# Nanobody substitutions against a Pseudomonas aeruginosa ester cyclase

Target, the ester cyclase: MRYNDRAKIATLILSLFIFTTGTVSAESKNKIENIVREFHINYSNNQVEKNGDLVANDIIVEVNGGSSNGSNGATIKGRQQFVNWLKQDKAIFPDSIITDHEVVVSGNKAAVRFTQEGTHLGPYPTTRGNLPPTGRRVVIQATEFFTFNDEGKLIHLETLTNDLGAITQLTKK

Starting nanobody (both chains are numbered sequentially, without an antibody numbering scheme): EVQLVESGGGVVQPGGSLRLSCVASRIIDELGTVAWYRQTPGNQRDWLATILSDGSKFYADSVKGRFTVSRDNAKNTVYLQMNSLRPEDTALYYCRDNNGAYWGQGTLVTVSS

Folding the sequences together gives this model.
């Protein structure tokens, strides 16, 4: 009699477990998308220090293919360097706002296609030196690929930006 | 449902003034960075001004010295004060809030004698 009651309990637990694994997967995708959007909301609100709390201490950021892409890319290592990089970008475009157009989540990774709109008010680094502030409005097309660890912290970010499009807008007569 | 409401538009003579308001609707979300735009028929929206959450302000050259953006966080409202209005300022005026990525319906400003 007790053994049959245990078998019924085990069956209910298994059914609940199957149901909850599906629910957890859907919630994990929602959490990742919300974190991705939070990175860009914090940036646009000029609260970039908050993004330091969303990343692993040993985060790696690769800009336009990273340092292996020669002078066209960069690699940034560490939480503090990540936050400093965001501050430098905000100093170029202090009023910039990001619009996320599409976010795709797969496992522990996300990809986002977005635009950044702002005013060119600080020196813009280029492979040919800094472009001095032009005061011009710019819309920059970009994508980012996010990889998260099991704790939901960002451990790798790749940023791909249309820098030629940006420089063309800022130098157009 | 629209989560932002622009108001304060109307008809005014050249040289006149108007004050526009951008209010978050019945969802009590704190406004973040807010930007003002205007649009004429057949054209893209033109950026006018941005006010950050901390109150920092940025203006397009075309409106510097004539327009002032401000915020009242207690009222969850952003304002655009428009002075020395010109016929070229005739447009539909929009605000955009970063926290919700929302646009309002717009408020019409007509500057004519």
């Amino acid at each position: 009699m007790r053994y049959n009651d245990r078998a019924k309990i085990a069956t209910l637990i298994l059914s609940l477990f199957i149901f909850t694994t599906g629910t957890v997967s859907a919630e994990s995708k929602n959490k990742i998308e919300n974190i991705v959007r939070e990175f860009h909301i914090n940036y646009s609100n000029n609260q970039v220090e908050k993004n330091g709390d969303l990343v692993a201490n040993d985060i790696i950021v690769e800009v336009n293919g990273g340092s292996s892409n020669g002078s066209n890319g960069a690699t940034i290592k560490g939480r503090q360097q990540f936050v400093n990089w965001l501050k430098q970008d905000k100093a170029i475009f202090p009023d910039s706002i990001i619009t996320d157009h599409e976010v795709v989540v797969s496992g522990n990774k996300a990809a986002v296609r977005f635009t950044q709109e702002g005013t060119h008010l600080g020196p813009y680094p280029t492979t040919r030196g800094n472009l001095p502030p032009t005061g011009r409005r710019v819309v920059i097309q970009a994508t980012e690929f996010f990889t998260f660890n099991d704790e939901g912290k960002l451990i790798h970010l790749e940023t791909l930006t249309n820098d030629l499009g940006a420089i063309t807008q800022l130098t157009k007569k | 449902e629209v989560q932002l409401v622009e108001s304060g538009g109307g008809v005014v003579q050249p040289g006149g003034s108007l004050r526009l308001s951008c209010v978050a609707s019945r969802i009590i979300d704190e406004l973040g960075t807010v930007a003002w735009y205007r649009q004429t028929p057949g054209n893209q929206r033109d950026w006018l001004a941005t006010i950050l959450s901390d109150g920092s302000k940025f203006y397009a050259d075309s409106v510097k010295g004539r327009f002032t953006v401000s915020r009242d966080n207690a009222k969850n409202t952003v304002y655009l004060q428009m002075n020395s209005l010109r016929p070229e300022d005739t447009a539909l005026y929009y605000c955009r809030d970063n926290n919700g990525a929302y646009w309002g319906q717009g408020t019409l400003v007509t500057v004519s004698s």

All structures and binding effects here are computed, not measured.

## The CDRs around target S44 and N45

Problem: Binder T33 (CDR1) hydrogen-bonds to target S44 and N45 and lies against I97, while binder F58 (CDR2) rests on target P94, D95 and L121. Does T33M+F58K enhance binding over the incumbent, the best design so far?

Solution: No, predicted binding falls sharply, and no reliable pose emerges. Methionine lacks threonine's hydroxyl and lysine puts a charge on a largely nonpolar patch, so either could be responsible.

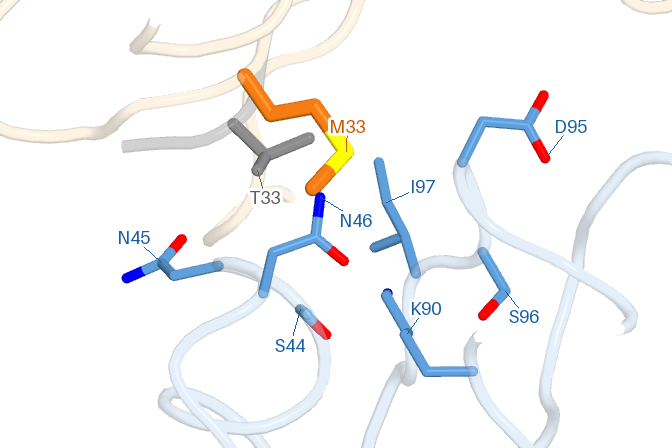
T33M beside target S44, N45 and I97, with the old side chain gray, the new one orange and target residues blue. These views use one predicted model apiece and draw its polar contacts as dashes; a bond that most other predictions lack is treated as absent in the text.

Problem: Binder L52 (CDR2) leans on target N46, and binder N98 (CDR3) hydrogen-bonds to target S44, N45 and the I41 backbone. Does L52Y+N98L favour or disfavour binding?

Solution: It strongly disfavours modelled binding, leaving the pose uncertain. Leucine cannot make asparagine's side-chain hydrogen bonds, and tyrosine may be too large at 52.

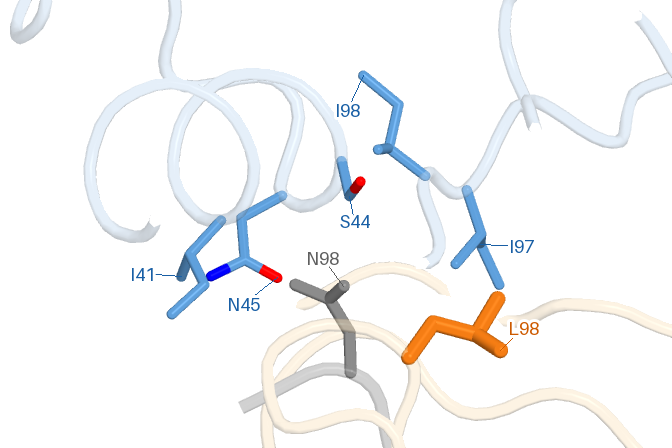
N98L laid onto the incumbent's pose, near target I41, S44 and N45.

Problem: Binder G32 (CDR1) grazes target N45, and binder L52 contacts target N46. Say we engineer in G32L+L52I: gain, loss or no real change?

Solution: A large predicted loss, with no dependable pose. Replacing glycine may crowd N45 or strain the loop, though isoleucine's different branching could also matter.

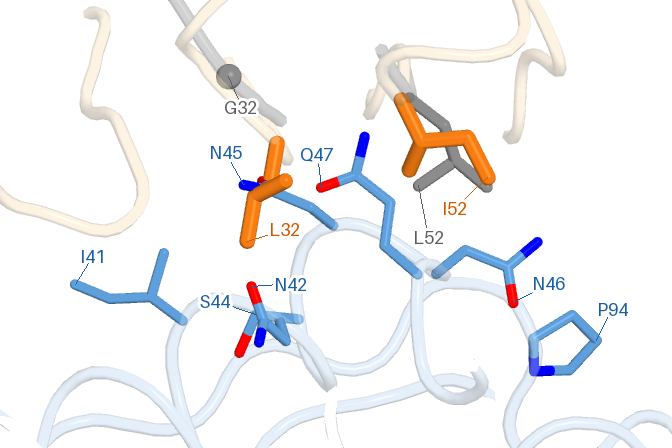
G32L+L52I laid onto the incumbent's pose, near target N45 and N46.

Problem: Binder S53 (CDR2) only brushes target N45, to which binder N99 (CDR3) hydrogen-bonds. Does S53P+N99R make a weaker binder?

Solution: No, it is predicted to be stronger, and it becomes the incumbent. P53 packs against target N45 and R99 against I41, although binder N98 loses its hydrogen bond to target S44. Proline may steady CDR2 while arginine's long aliphatic stem covers a hydrophobic side chain, but their contributions cannot be separated.

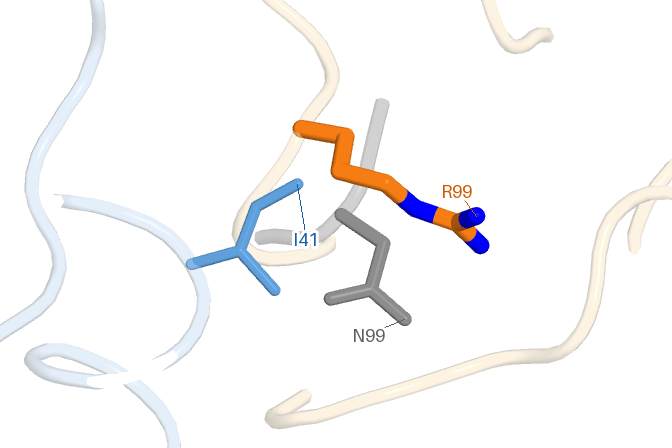
N99R beside target I41, with the old binder laid onto the new pose.

## The surface around target D95 and I97

Problem: Binder A35 (CDR1) barely reaches target I97, and binder T50 (CDR2) sits against target D95. Does A35F+T50Y reduce affinity?

Solution: Yes, predicted affinity drops steeply, and the binder finds no convincing pose. Two aromatic rings probably need more room than these small residues leave.

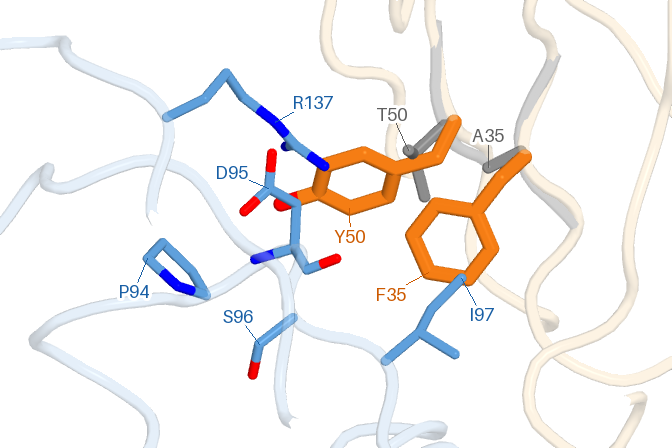
A35F+T50Y laid onto the incumbent's pose, near target D95 and I97.

Problem: Binder L52 now lightly touches target S44, N45, N46, P94 and D95, and binder R96 (CDR3) forms a salt bridge with target E117. If L52Y+R96Y were the only difference from the incumbent, would binding stay the same?

Solution: No, it is expected to decrease greatly, with no trustworthy pose. R96Y removes the salt bridge's positive charge. Both mutants containing L52Y fare badly, which is consistent with crowding, though neither isolates it.

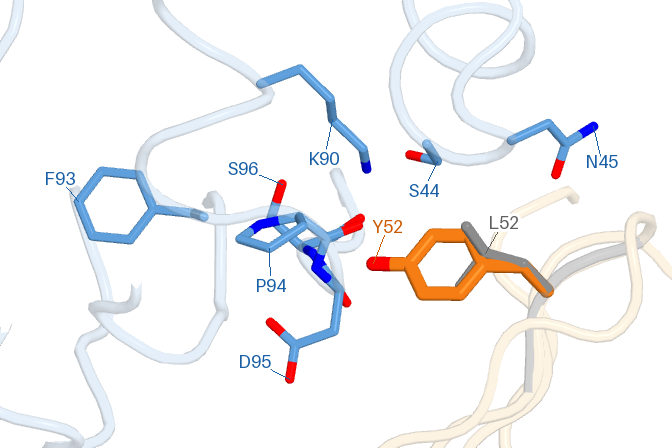
L52Y laid onto the incumbent's pose, among target S44, N45, P94 and D95.

Problem: Binder T33 hydrogen-bonds to the target S44 backbone and twice to N45, and packs on I97; binder F58 covers target P94, D95 and L121. Does T33S+F58L enhance binding?

Solution: No, computed binding is much weaker. S33 keeps most of these contacts but loses one bond to N45. L58 touches target D95, T119 and L121 but leaves P94. Threonine's methyl may orient its hydroxyl, and a flat ring may cover proline better than leucine does.

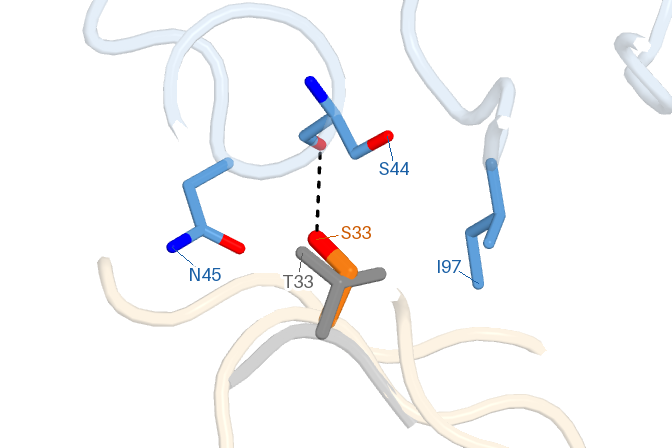
T33S beside target S44, N45 and I97.

## CDR3 and the neighbouring loops

Problem: Binder R99 lies on target I41, and binder G100 (CDR3) skims target T99. Does R99Q+G100P favour or disfavour binding?

Solution: It does neither in the prediction, so the incumbent stays. Q99 has no steady target contact, and P100 only grazes target R37 and D100. The I41 contact may be dispensable, or proline may compensate for its loss.

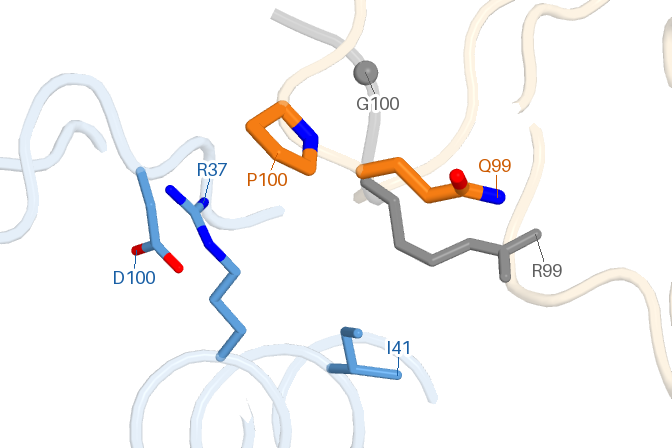
R99Q+G100P near target R37, I41 and D100.

Problem: Binder T33 bonds to target S44 and N45 beside I97, and binder F58 spans target P94, D95 and L121. Say we introduce T33L+F58V: gain, loss or no real change?

Solution: A large modelled loss. L33 retains only its backbone bond to N45 and its packing on I97, and V58 no longer reaches P94. The pose shifts, and binder N98 stops packing on target S44. Losing the hydroxyl and the ring plausibly loosens both patches.

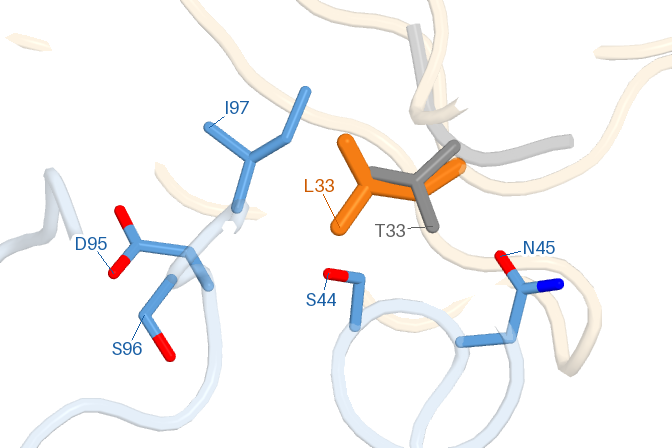
T33L beside target S44, N45 and I97.

Problem: Binder T50 contacts target D95, and binder R99 contacts target I41. Does T50M+R99M make a weaker binder?

Solution: Yes, far weaker by prediction, with no credible pose. Position 99 has already tolerated a change, so suspicion falls on the long, nonpolar M50 beside an aspartate.

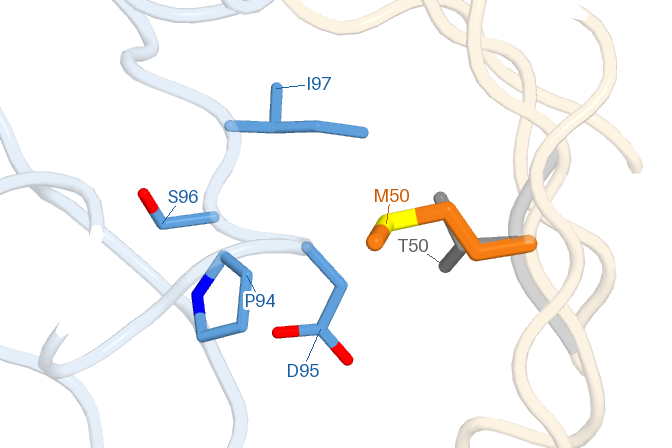
T50M laid onto the incumbent's pose, near target D95 and I97.

Problem: With binder T50 still on target D95 and binder R99 on target I41, does T50N+R99Q reduce affinity?

Solution: Yes, computed affinity decreases, though less drastically. N50 hydrogen-bonds to the D95 backbone, and Q99 packs on I41. R99Q was harmless alongside G100P, hinting that the new bond does not repay the loss of threonine's fit.

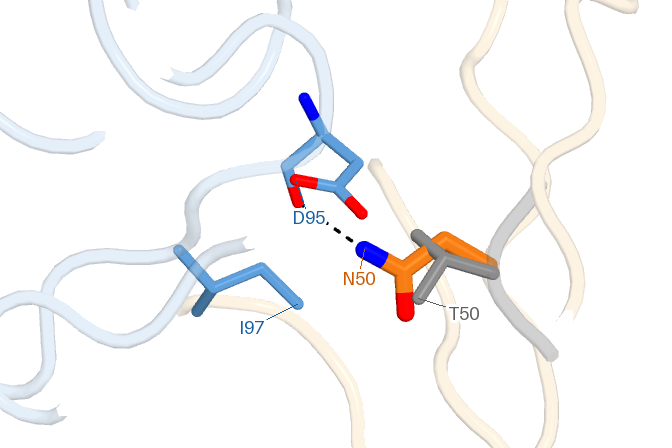
T50N beside target D95 and I97.

## The target N45 and P94 patches

Problem: Binder F58 rests on target P94, D95 and L121, while binder N98 packs on target S44 and hydrogen-bonds to N45. If F58Y+N98S were the only difference, would binding stay the same?

Solution: No, it is predicted to increase, and this mutant becomes the incumbent. Y58 preserves the ring's contacts, and S98 keeps the N45 bond without packing on S44. Neither adds a contact, so the contacts do not explain the gain.

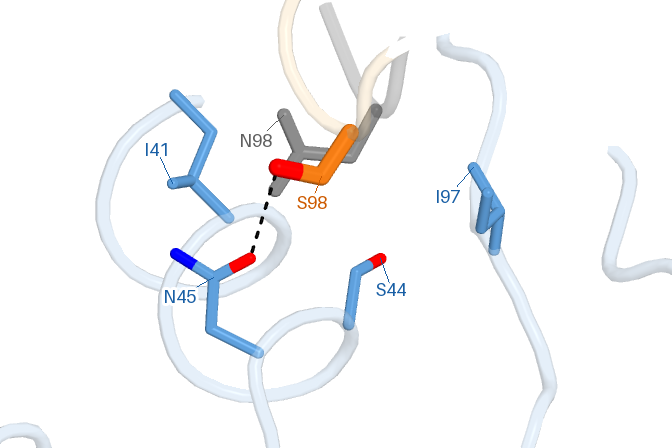
N98S near target I41, S44 and N45.

Problem: Binder T33 still engages target S44, N45 and I97, and binder Y58 covers target P94, D95 and L121. Does T33I+Y58I enhance binding?

Solution: No, predicted binding is greatly reduced and the pose is unresolved. Isoleucine branches like threonine but offers no hydroxyl, and at 58 it probably cannot replace a ring.

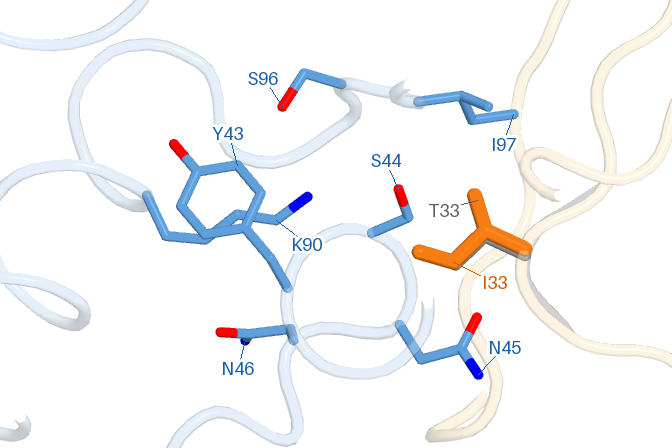
T33I laid onto the incumbent's pose, near target S44, N45 and I97.

Problem: Binder P53 packs against target N45, and binder S98 hydrogen-bonds to it. Does P53Q+S98D favour or disfavour binding?

Solution: It heavily disfavours computed binding, and no pose is convincing. Glutamine gives up proline's rigidity, and aspartate may bury an unpaired charge.

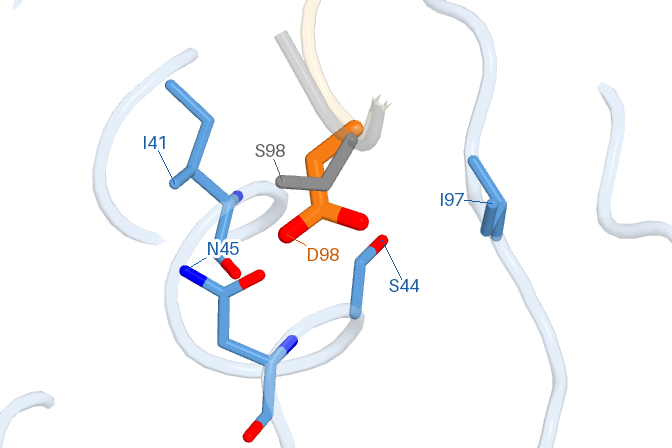
S98D laid onto the incumbent's pose, near target S44 and N45.

Problem: Binder A35 just touches target I97, and binder P53 sits on target N45. Say we make A35V+P53E: gain, loss or no real change?

Solution: A large predicted loss. V35 packs on I97 and E53 hydrogen-bonds to target Q47, but binder T33 loses its I97 packing and one bond to N45. The new contacts may come at the cost of more valuable ones.

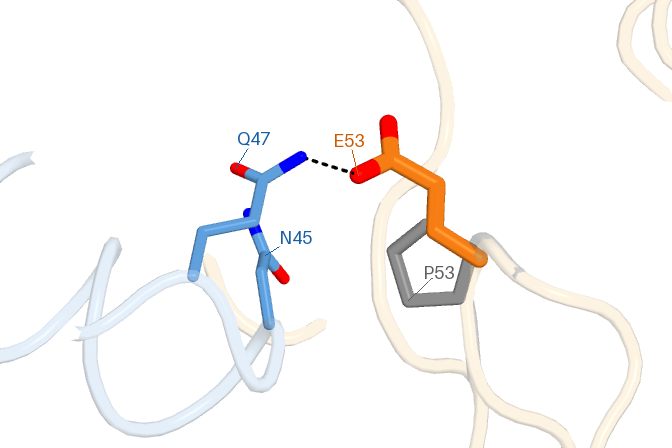
P53E beside target N45 and Q47.

## What the target wants

The best design carries S53P+F58Y+N98S+N99R, has a confidently modelled interface and is predicted to bind far better than the start: EVQLVESGGGVVQPGGSLRLSCVASRIIDELGTVAWYRQTPGNQRDWLATILPDGSKYYADSVKGRFTVSRDNAKNTVYLQMNSLRPEDTALYYCRDSRGAYWGQGTLVTVSS

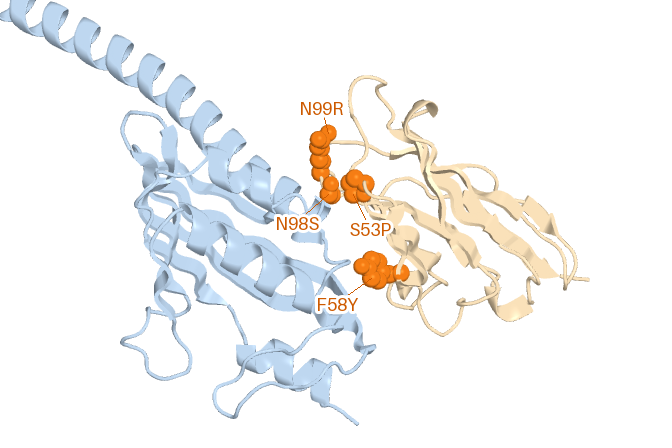
The final complex, with the target pale blue, the binder pale orange and side chains that differ from the start as orange spheres.

The predictions favour surrounding target N45 with compact binder residues: threonine at 33, which also engages target S44 and I97, proline at 53 and a small, neutral hydrogen-bonding residue at 98. They favour an aromatic ring at binder 58 over target P94, D95 and L121, and threonine at 50 against D95. Binder R99 covers target I41 but appears more replaceable.

Binder R96 hydrogen-bonds to target T99. In the framework, binder Y37 bonds to target E117, W47 packs on R137 and E1 forms a salt bridge with R37, though these three positions were never varied.

The predictions argue against extra bulk at binder 32, 35, 50 and 52, against replacing T33 or the ring at 58, and against acidic residues at 53 or 98. Every substitution was tested in a pair, so these preferences remain inferences.